Design review: a minibinder for an archaeal tRNA(adenine(34)) deaminase

The target is an archaeal tRNA(adenine(34)) deaminase, possibly a single domain of the protein.

Target sequence: MFIIKIPPPKLFKYASLYKSMNEDLDHKYMRLAIEEAKISLQNGDYPVGAVLVINDKITGKKRNCLHSKEDWASHAESMLIRENSKLIKSYIKNDLSDVILYTTLEPCLMCLGTSVLHRISKIVYACPDPHGGATKINPKELTDWYVRKWPEIKGGLYKEEVYDLMIDFMKKQNTKVWDKIRVLYEDMNSKW

The starting design is a helical minibinder of 86 residues: MKFTEEDKEIITGFMDSYLAIVELAAAGEEEKITPEMEARADGWIKRLLAAEHYDDVAAIVKRLMRYSAKGNRAAYEKLLKELREQ

Predicted structure:
Amino acid sequence: MFIIKIPPPKLFKYASLYKSMNEDLDHKYMRLAIEEAKISLQNGDYPVGAVLVINDKITGKKRNCLHSKEDWASHAESMLIRENSKLIKSYIKNDLSDVILYTTLEPCLMCLGTSVLHRISKIVYACPDPHGGATKINPKELTDWYVRKWPEIKGGLYKEEVYDLMIDFMKKQNTKVWDKIRVLYEDMNSKW
Amino acid sequence: MKFTEEDKEIITGFMDSYLAIVELAAAGEEEKITPEMEARADGWIKRLLAAEHYDDVAAIVKRLMRYSAKGNRAAYEKLLKELREQ
């Protein structure tokens, strides 16, 4: 056995270092997801970017596209996960899974469900989504299977930067639908 | 990414110093962890944190630490072999 389950005092430096490295890498991968979101914004698309990391190796990046198919379920997150389905399953079968999804916006119900089915171990998102975000679902209201498979969820990393991207996009749409959604975002931001 | 020789030295030096301490602690032999071992470990931690390619080096070190924690010797040794043969 290489590592003890409860570190004695002499190992506190390593627990601290491990936590710090995780935080440093979360920043790195979220920056990459934000760069994808910025490209979408520049192209006039909904500014969501996502990065999939398996065992601390980037396996894919995706962003929303203006010319997306006529498919309301074609989200950057779900597409990225599904495109890497075979690879994810191979890591899960070998018990090597540390599969982390980084996304700029709080995942919706579909993307959260896609993540659970693919055994994503952690979701890191930047900006909460007061319109379509689903991460506040309590898996104890579902089944034991969902409780066992529920990812660790961490939000808020770079939330204000991504909020600004979202507001910029919504103002440019100049429609009643996007204006109503923008008010939800502005109400959320007023409480930060 | 292709690691430099310094990157490889940091990864292997850190892991050697880390495992030497962790294995003694896990065996209940903490009294055998000398100040010299701790100073060497602190030196490798400092080099790791100051590495030019820190993000890539930290990712490998984190994977090795995780495989070690899970007792996954095959994955651990495979990753080390890939690093050496790069």

The site lies mainly along a helical stretch near the target's N-terminus. There, target Leu11, Tyr14, Leu17, Tyr18, Met21 and Leu25 form a largely nonpolar strip, bordered by Lys10, Lys13, Asn22, Asp24 and Lys28. Neighbouring target loops add Asn55, Asp56, Leu96 and Asp98. The binder's first two helices cover the early part of the strip, and its third runs from the later part to the loops.

All structures and effects described here are computed, and none rests on a binding measurement. Each variant is made from, and compared with, the baseline, meaning the best design up to that point.

1. Binding to the target is modelled for the K70N variant, and the result is a large loss relative to the baseline. Binder Lys70, in helix 3, only grazes target Asp95 and Ser97, whereas Asn70 hydrogen-bonds to target Glu152 in a shifted pose. Binder Phe14 and Tyr18 move off target Tyr14 and onto target Tyr18, so the cost probably lies in the displaced interface. Lys70 stays.

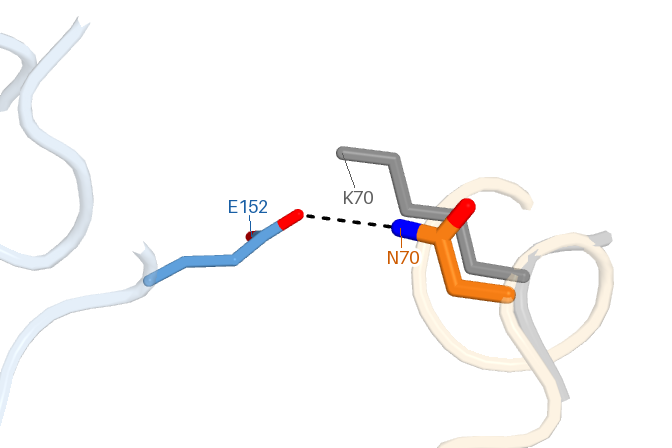
K70N near target Glu152, with the old binder laid onto the new pose, the old side chain gray, the new one orange and the target blue. Only one of the repeated predictions is pictured each time, with dashes for its possible hydrogen bonds; the description keeps to bonds found in a majority of the models.

2. After K62V, the predicted affinity is much higher. In helix 3, binder Lys62 lies against target Tyr18 and Leu25, hydrogen-bonds to Asn22 and pairs with Asp56. Valine gives up those polar bonds and sits against target Tyr18, Met21 and Asn22. Elsewhere, binder Arg66 gains a hydrogen bond to target Tyr18, and binder Glu38 loses its salt bridge to target Lys13. A compact nonpolar side chain seems to suit this mostly hydrophobic patch better than a long charged one. K62V enters the baseline.

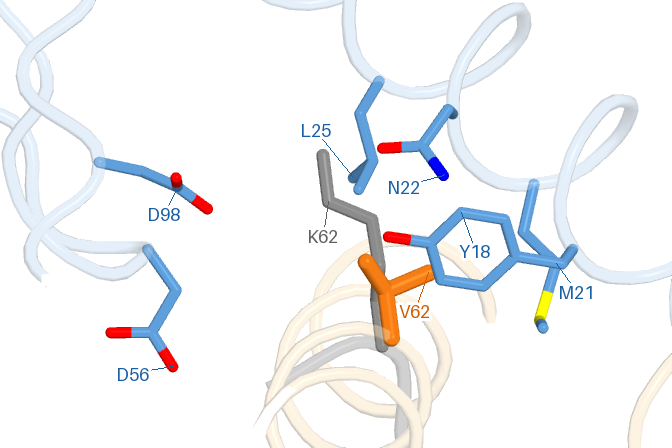
K62V among target Tyr18, Met21, Asn22, Leu25 and Asp56.

3. The variant with F14N and D55Y is set against the baseline, and its predicted binding is about the same. In helix 1, Asn14 gives up the phenylalanine's contacts with target Tyr14 and Leu17, though binder Tyr18 now reaches target Leu17 and the Tyr14 backbone. In helix 3, Tyr55 keeps the aspartate's contact with target Lys28 and adds Asp24. These changes may offset each other, or each may matter little. Neither replacement is kept.

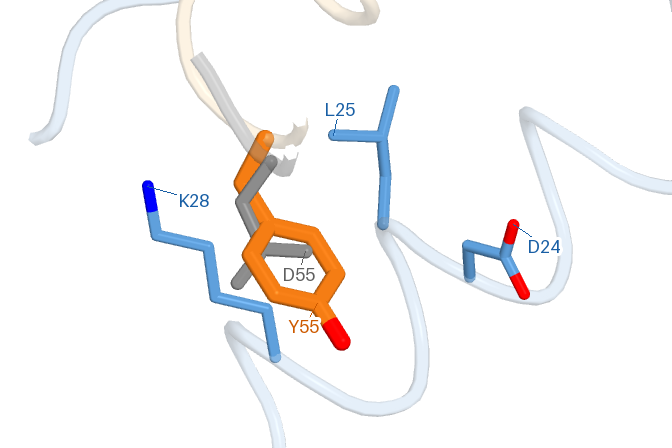
D55Y beside target Asp24, Leu25 and Lys28.

4. For V62P with M65E, the computed result is a large loss of binding. In the baseline, binder Val62 and Met65 both rest on target Tyr18, but the variant cannot be placed reliably on the target. Proline may distort helix 3, and glutamate may be poorly suited to an aromatic surface, though the pair does not separate these explanations. Both are dropped.

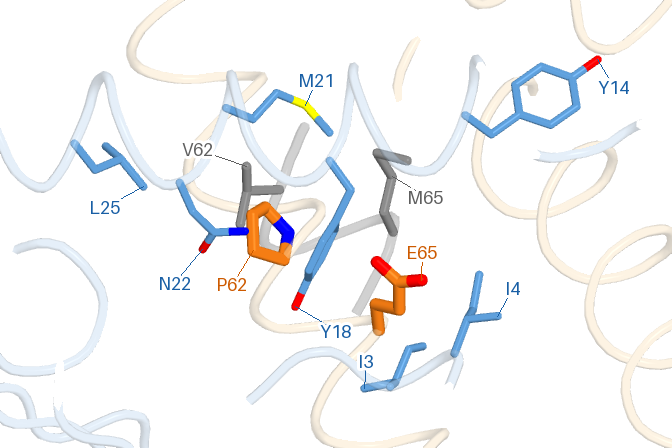
V62P and M65E with target Tyr14, Tyr18, Met21, Asn22 and Leu25.

5. After L49Y, the expected affinity is essentially unchanged. Binder Leu49, in helix 2, touches target Leu17, and tyrosine preserves that contact while adding a hydrogen bond to target Ser20. Such a bond may do little more than replace bonds to water. The baseline keeps Leu49.

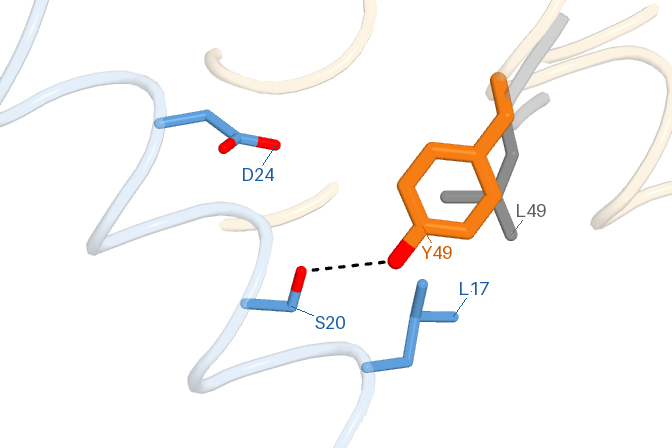
L49Y near target Leu17, Ser20 and Asp24.

6. Set against the baseline, the variant with Y67L and S68D shows comparable predicted binding. Binder Tyr67 only brushes target Asn55 and Leu96, and Leu67 makes no lasting contact. Neither serine nor aspartate at binder position 68 engages the target steadily, so these helix 3 positions appear peripheral. Neither replacement is carried forward.

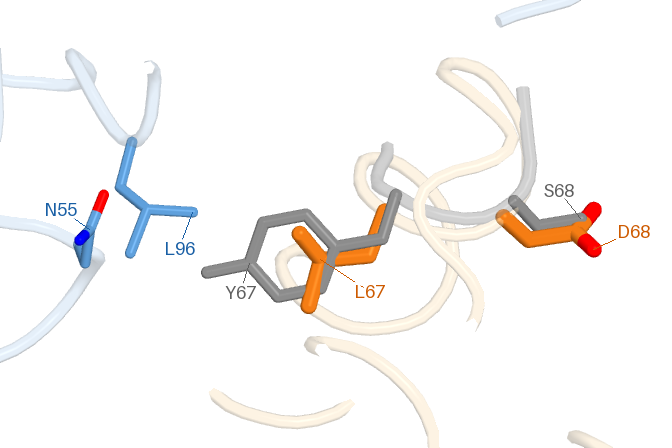
Y67L and S68D with target Asn55 and Leu96.

7. Binding is modelled for D42Y with I45F, and the result is a large loss. In helix 2, binder Asp42 forms a salt bridge with target Lys13, while Ile45 fits against target Lys13, Tyr14 and Leu17. The variant yields no dependable complex. Losing the charge pair or crowding the surface with aromatic rings could each be responsible. The baseline stands.

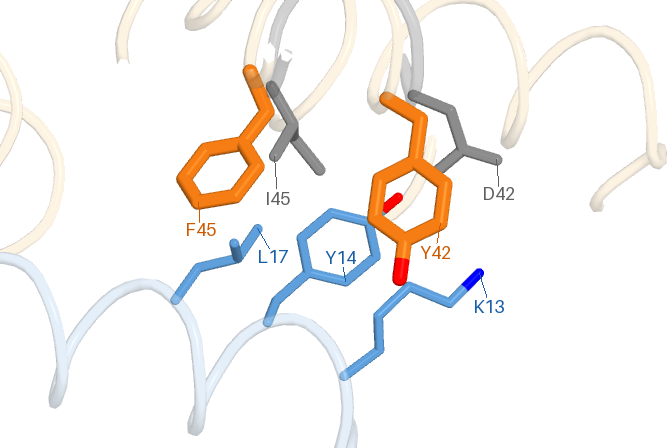
D42Y and I45F with target Lys13, Tyr14 and Leu17.

8. After I21L, the predicted affinity is about the same. Binder Ile21, in helix 1, contacts target Tyr14, and leucine also reaches target Leu11. Binder Ala25 meanwhile loses its contact with that residue, suggesting that similar nonpolar packing is simply redistributed. Ile21 stays.

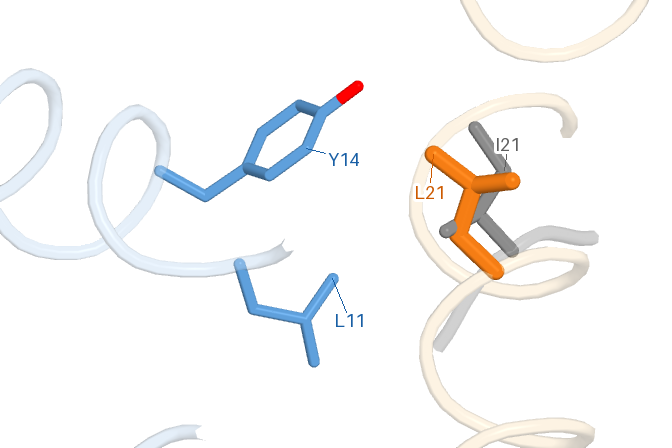
I21L beside target Leu11 and Tyr14.

9. The M65H variant is set against the baseline, and its modelled binding is inferior. Histidine rests on target Tyr18 as methionine does, but binder Val62 and Arg66 lose their contacts with that ring, and binder Asp56 loses its salt bridge to target Lys28. A rigid, more polar side chain may accommodate its neighbours less well than flexible methionine, which is retained.

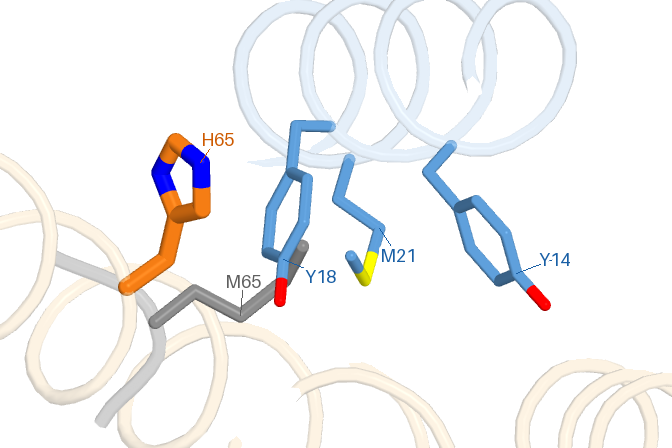
M65H with target Tyr14, Tyr18 and Met21.

10. For F14R, the computed result is a large loss of binding. Binder Phe14 covers target Tyr14 and Leu17, and with arginine no trustworthy binding arrangement emerges. Because asparagine is tolerated here alongside D55Y, the likelier problem is a long, charged side chain on a nonpolar surface, more than the missing ring. Phe14 stays.

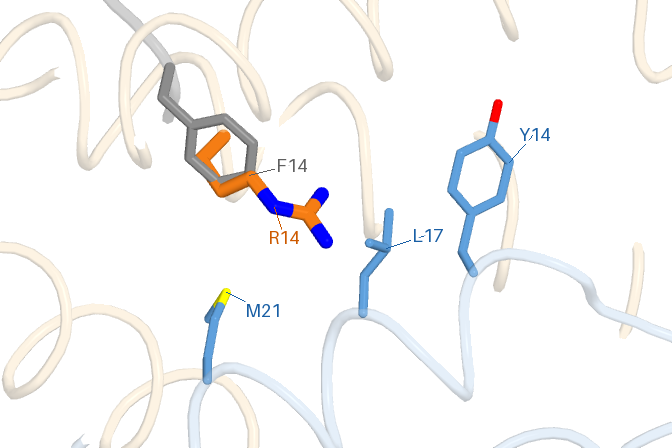
F14R with target Tyr14, Leu17 and Met21.

11. After Y18Q and I60L, the predicted affinity is much lower. In helix 1, binder Gln18 touches target Tyr14 as the tyrosine does, while binder position 60 has no stable target contact in either form. However, binder Phe14 and Ile21 lose target Tyr14, and binder Leu49 loses target Leu17. New contacts from binder Val22 and Met65 apparently do not compensate. Either replacement could cause this rearrangement, and neither is kept.

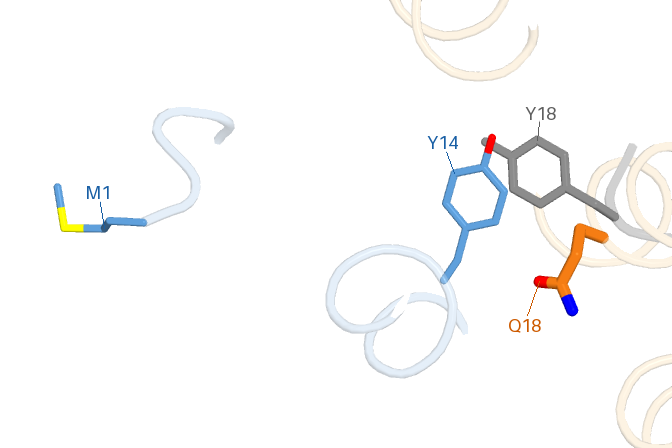
Y18Q near target Met1 and Tyr14.

12. Compared with the baseline, the variant with F14Y and V62Y is far inferior in predicted binding. Binder Phe14 and Val62 both sit on the target's nonpolar strip, and the variant's placement is too uncertain to show new contacts. Tyrosine may be too bulky for the space valine fills, but the added hydroxyl at binder position 14 could also contribute. Both are discarded.

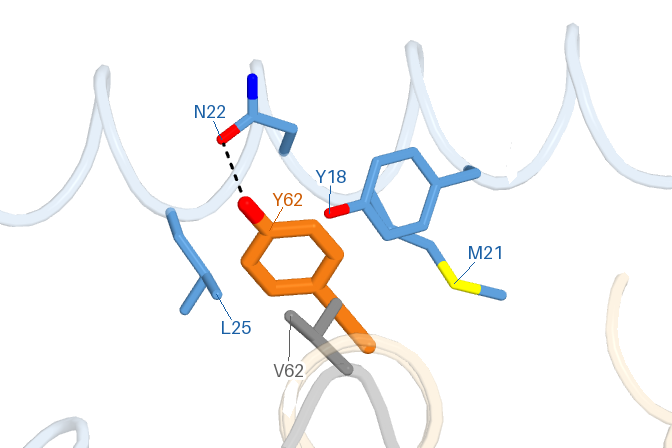
V62Y among target Tyr18, Met21, Asn22 and Leu25.

13. Binding is modelled for D55P with R66K, and the result is a gain over the baseline. Binder Pro55 keeps the contact with target Lys28 and lies near the start of helix 3, where proline is generally well tolerated. Binder Lys66 retains the arginine's salt bridge to target Asp98 but not its hydrogen bond to target Tyr18. Binder Arg63 switches its hydrogen bond from the backbone of target Asn55 to that of Leu96 and gains a salt bridge to Asp98. This may explain the gain, although neither replacement can be credited alone. Both enter the baseline.

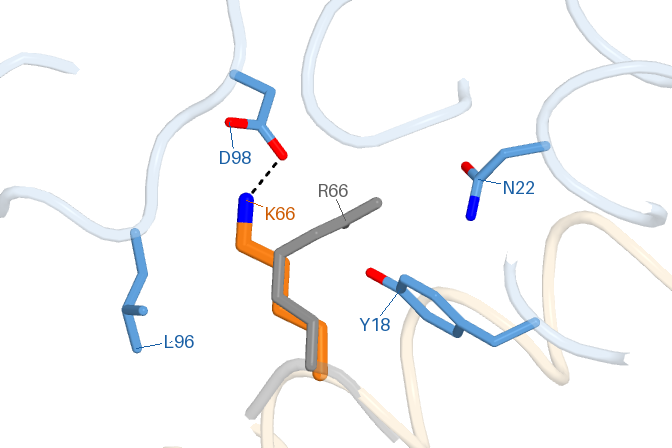
R66K with target Tyr18, Asn22, Leu96 and Asp98.

14. After E38Q and K66H, the expected affinity is lower. In helix 2, binder Glu38 pairs with target Lys10, whereas Gln38 offers a backbone hydrogen bond to target Lys13. Binder His66 hardly reaches target Asp98, the lysine's partner, and binder Arg63 loses its salt bridges to target Asp56 and Asp98. Weaker charge pairing at either end of the site is a plausible cause. Neither replacement is kept.

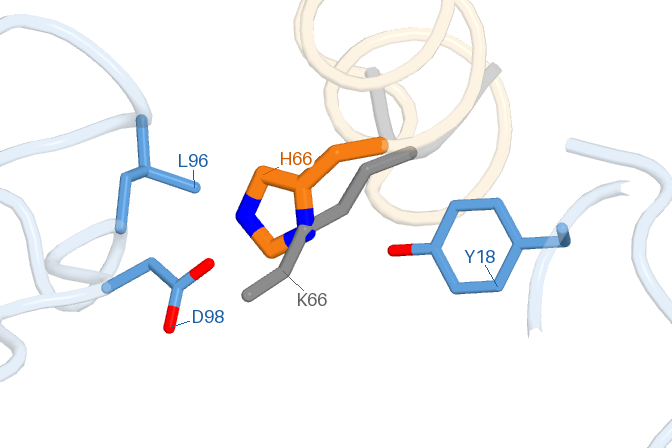
K66H with target Tyr18, Leu96 and Asp98.

15. The variant with V22F and R63L is set against the baseline, and its computed binding is inferior. In helix 1, binder Phe22 settles onto target Leu11, which valine scarcely reaches. Binder Leu63 still touches target Asn55 but cannot reproduce the arginine's bonds to target Asp56, Asp98 and the Leu96 backbone. Binder Lys70 and Asn72 also lose target Leu96. The losses at the loops probably outweigh the added packing, and the baseline stands.

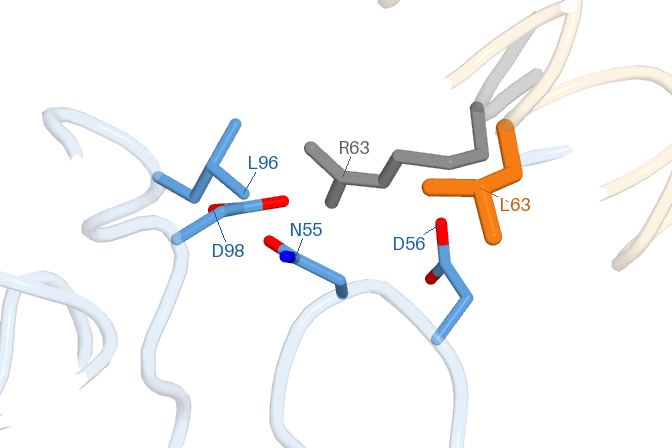
R63L among target Asn55, Asp56, Leu96 and Asp98.

16. For M65R, the predicted result is a loss of binding. Arginine keeps the methionine's contact with target Tyr18 and adds a hydrogen bond to the backbone of target Tyr14. Binder Arg63, however, loses its salt bridges and returns to the backbone of target Asn55. As with histidine, a more polar residue here seems to unsettle other helix 3 contacts. Met65 stays.

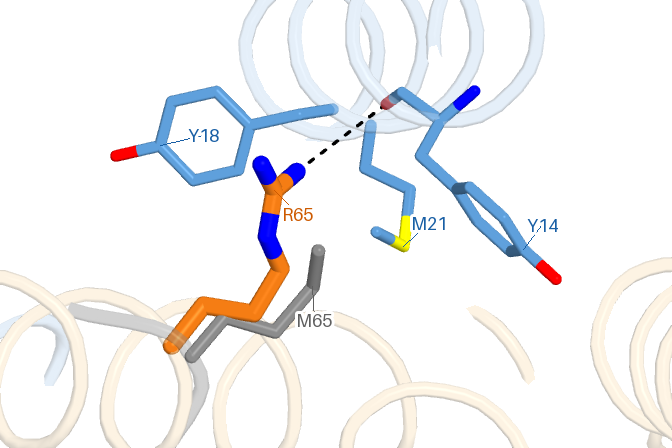
M65R with target Tyr14, Tyr18 and Met21.

The best design carries K62V, D55P and R66K. It is predicted to bind far better than the starting design, and its interface is modelled with confidence.

Final sequence: MKFTEEDKEIITGFMDSYLAIVELAAAGEEEKITPEMEARADGWIKRLLAAEHYPDVAAIVVRLMKYSAKGNRAAYEKLLKELREQ

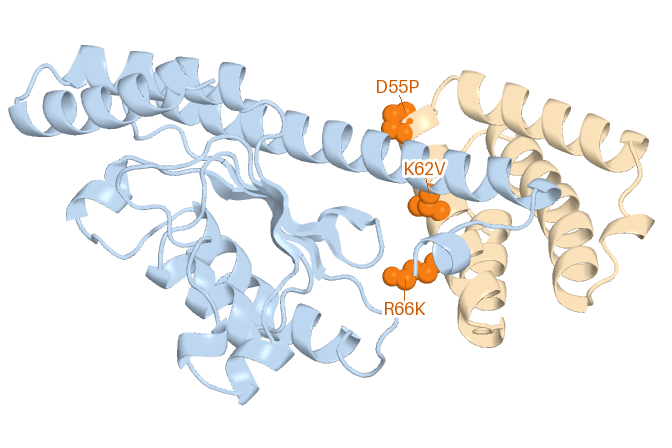
The final complex, with the target pale blue, the binder pale orange and the side chains that differ from the start as orange spheres.

The predictions favor a binder that covers the target's nonpolar strip with closely fitting side chains. The clearest preference is for compact valine at binder position 62, against target Tyr18, Met21, Asn22 and Leu25, with flexible, nonpolar Met65 beside it. Binder Phe14, Tyr18 and Ile21 cover target Tyr14, while binder Ile45 and Leu49 cover target Leu17. Binder positions 21 and 49 allow some latitude, accepting leucine and tyrosine respectively.

Around the strip, the predictions favor complementary charges: binder Glu38, Asp42 and Asp56 facing target Lys10, Lys13 and Lys28, and binder Arg63 and Lys66 facing the acidic loops. Lys66 is favored in combination with Pro55. The predictions disfavor arginine at binder position 14, histidine or arginine at 65, and asparagine at 70. On the weaker evidence of paired replacements, they also disfavor proline or tyrosine at 62, aromatic rings at 42 and 45, glutamine at 18, and removing the charges at 38, 63 and 66.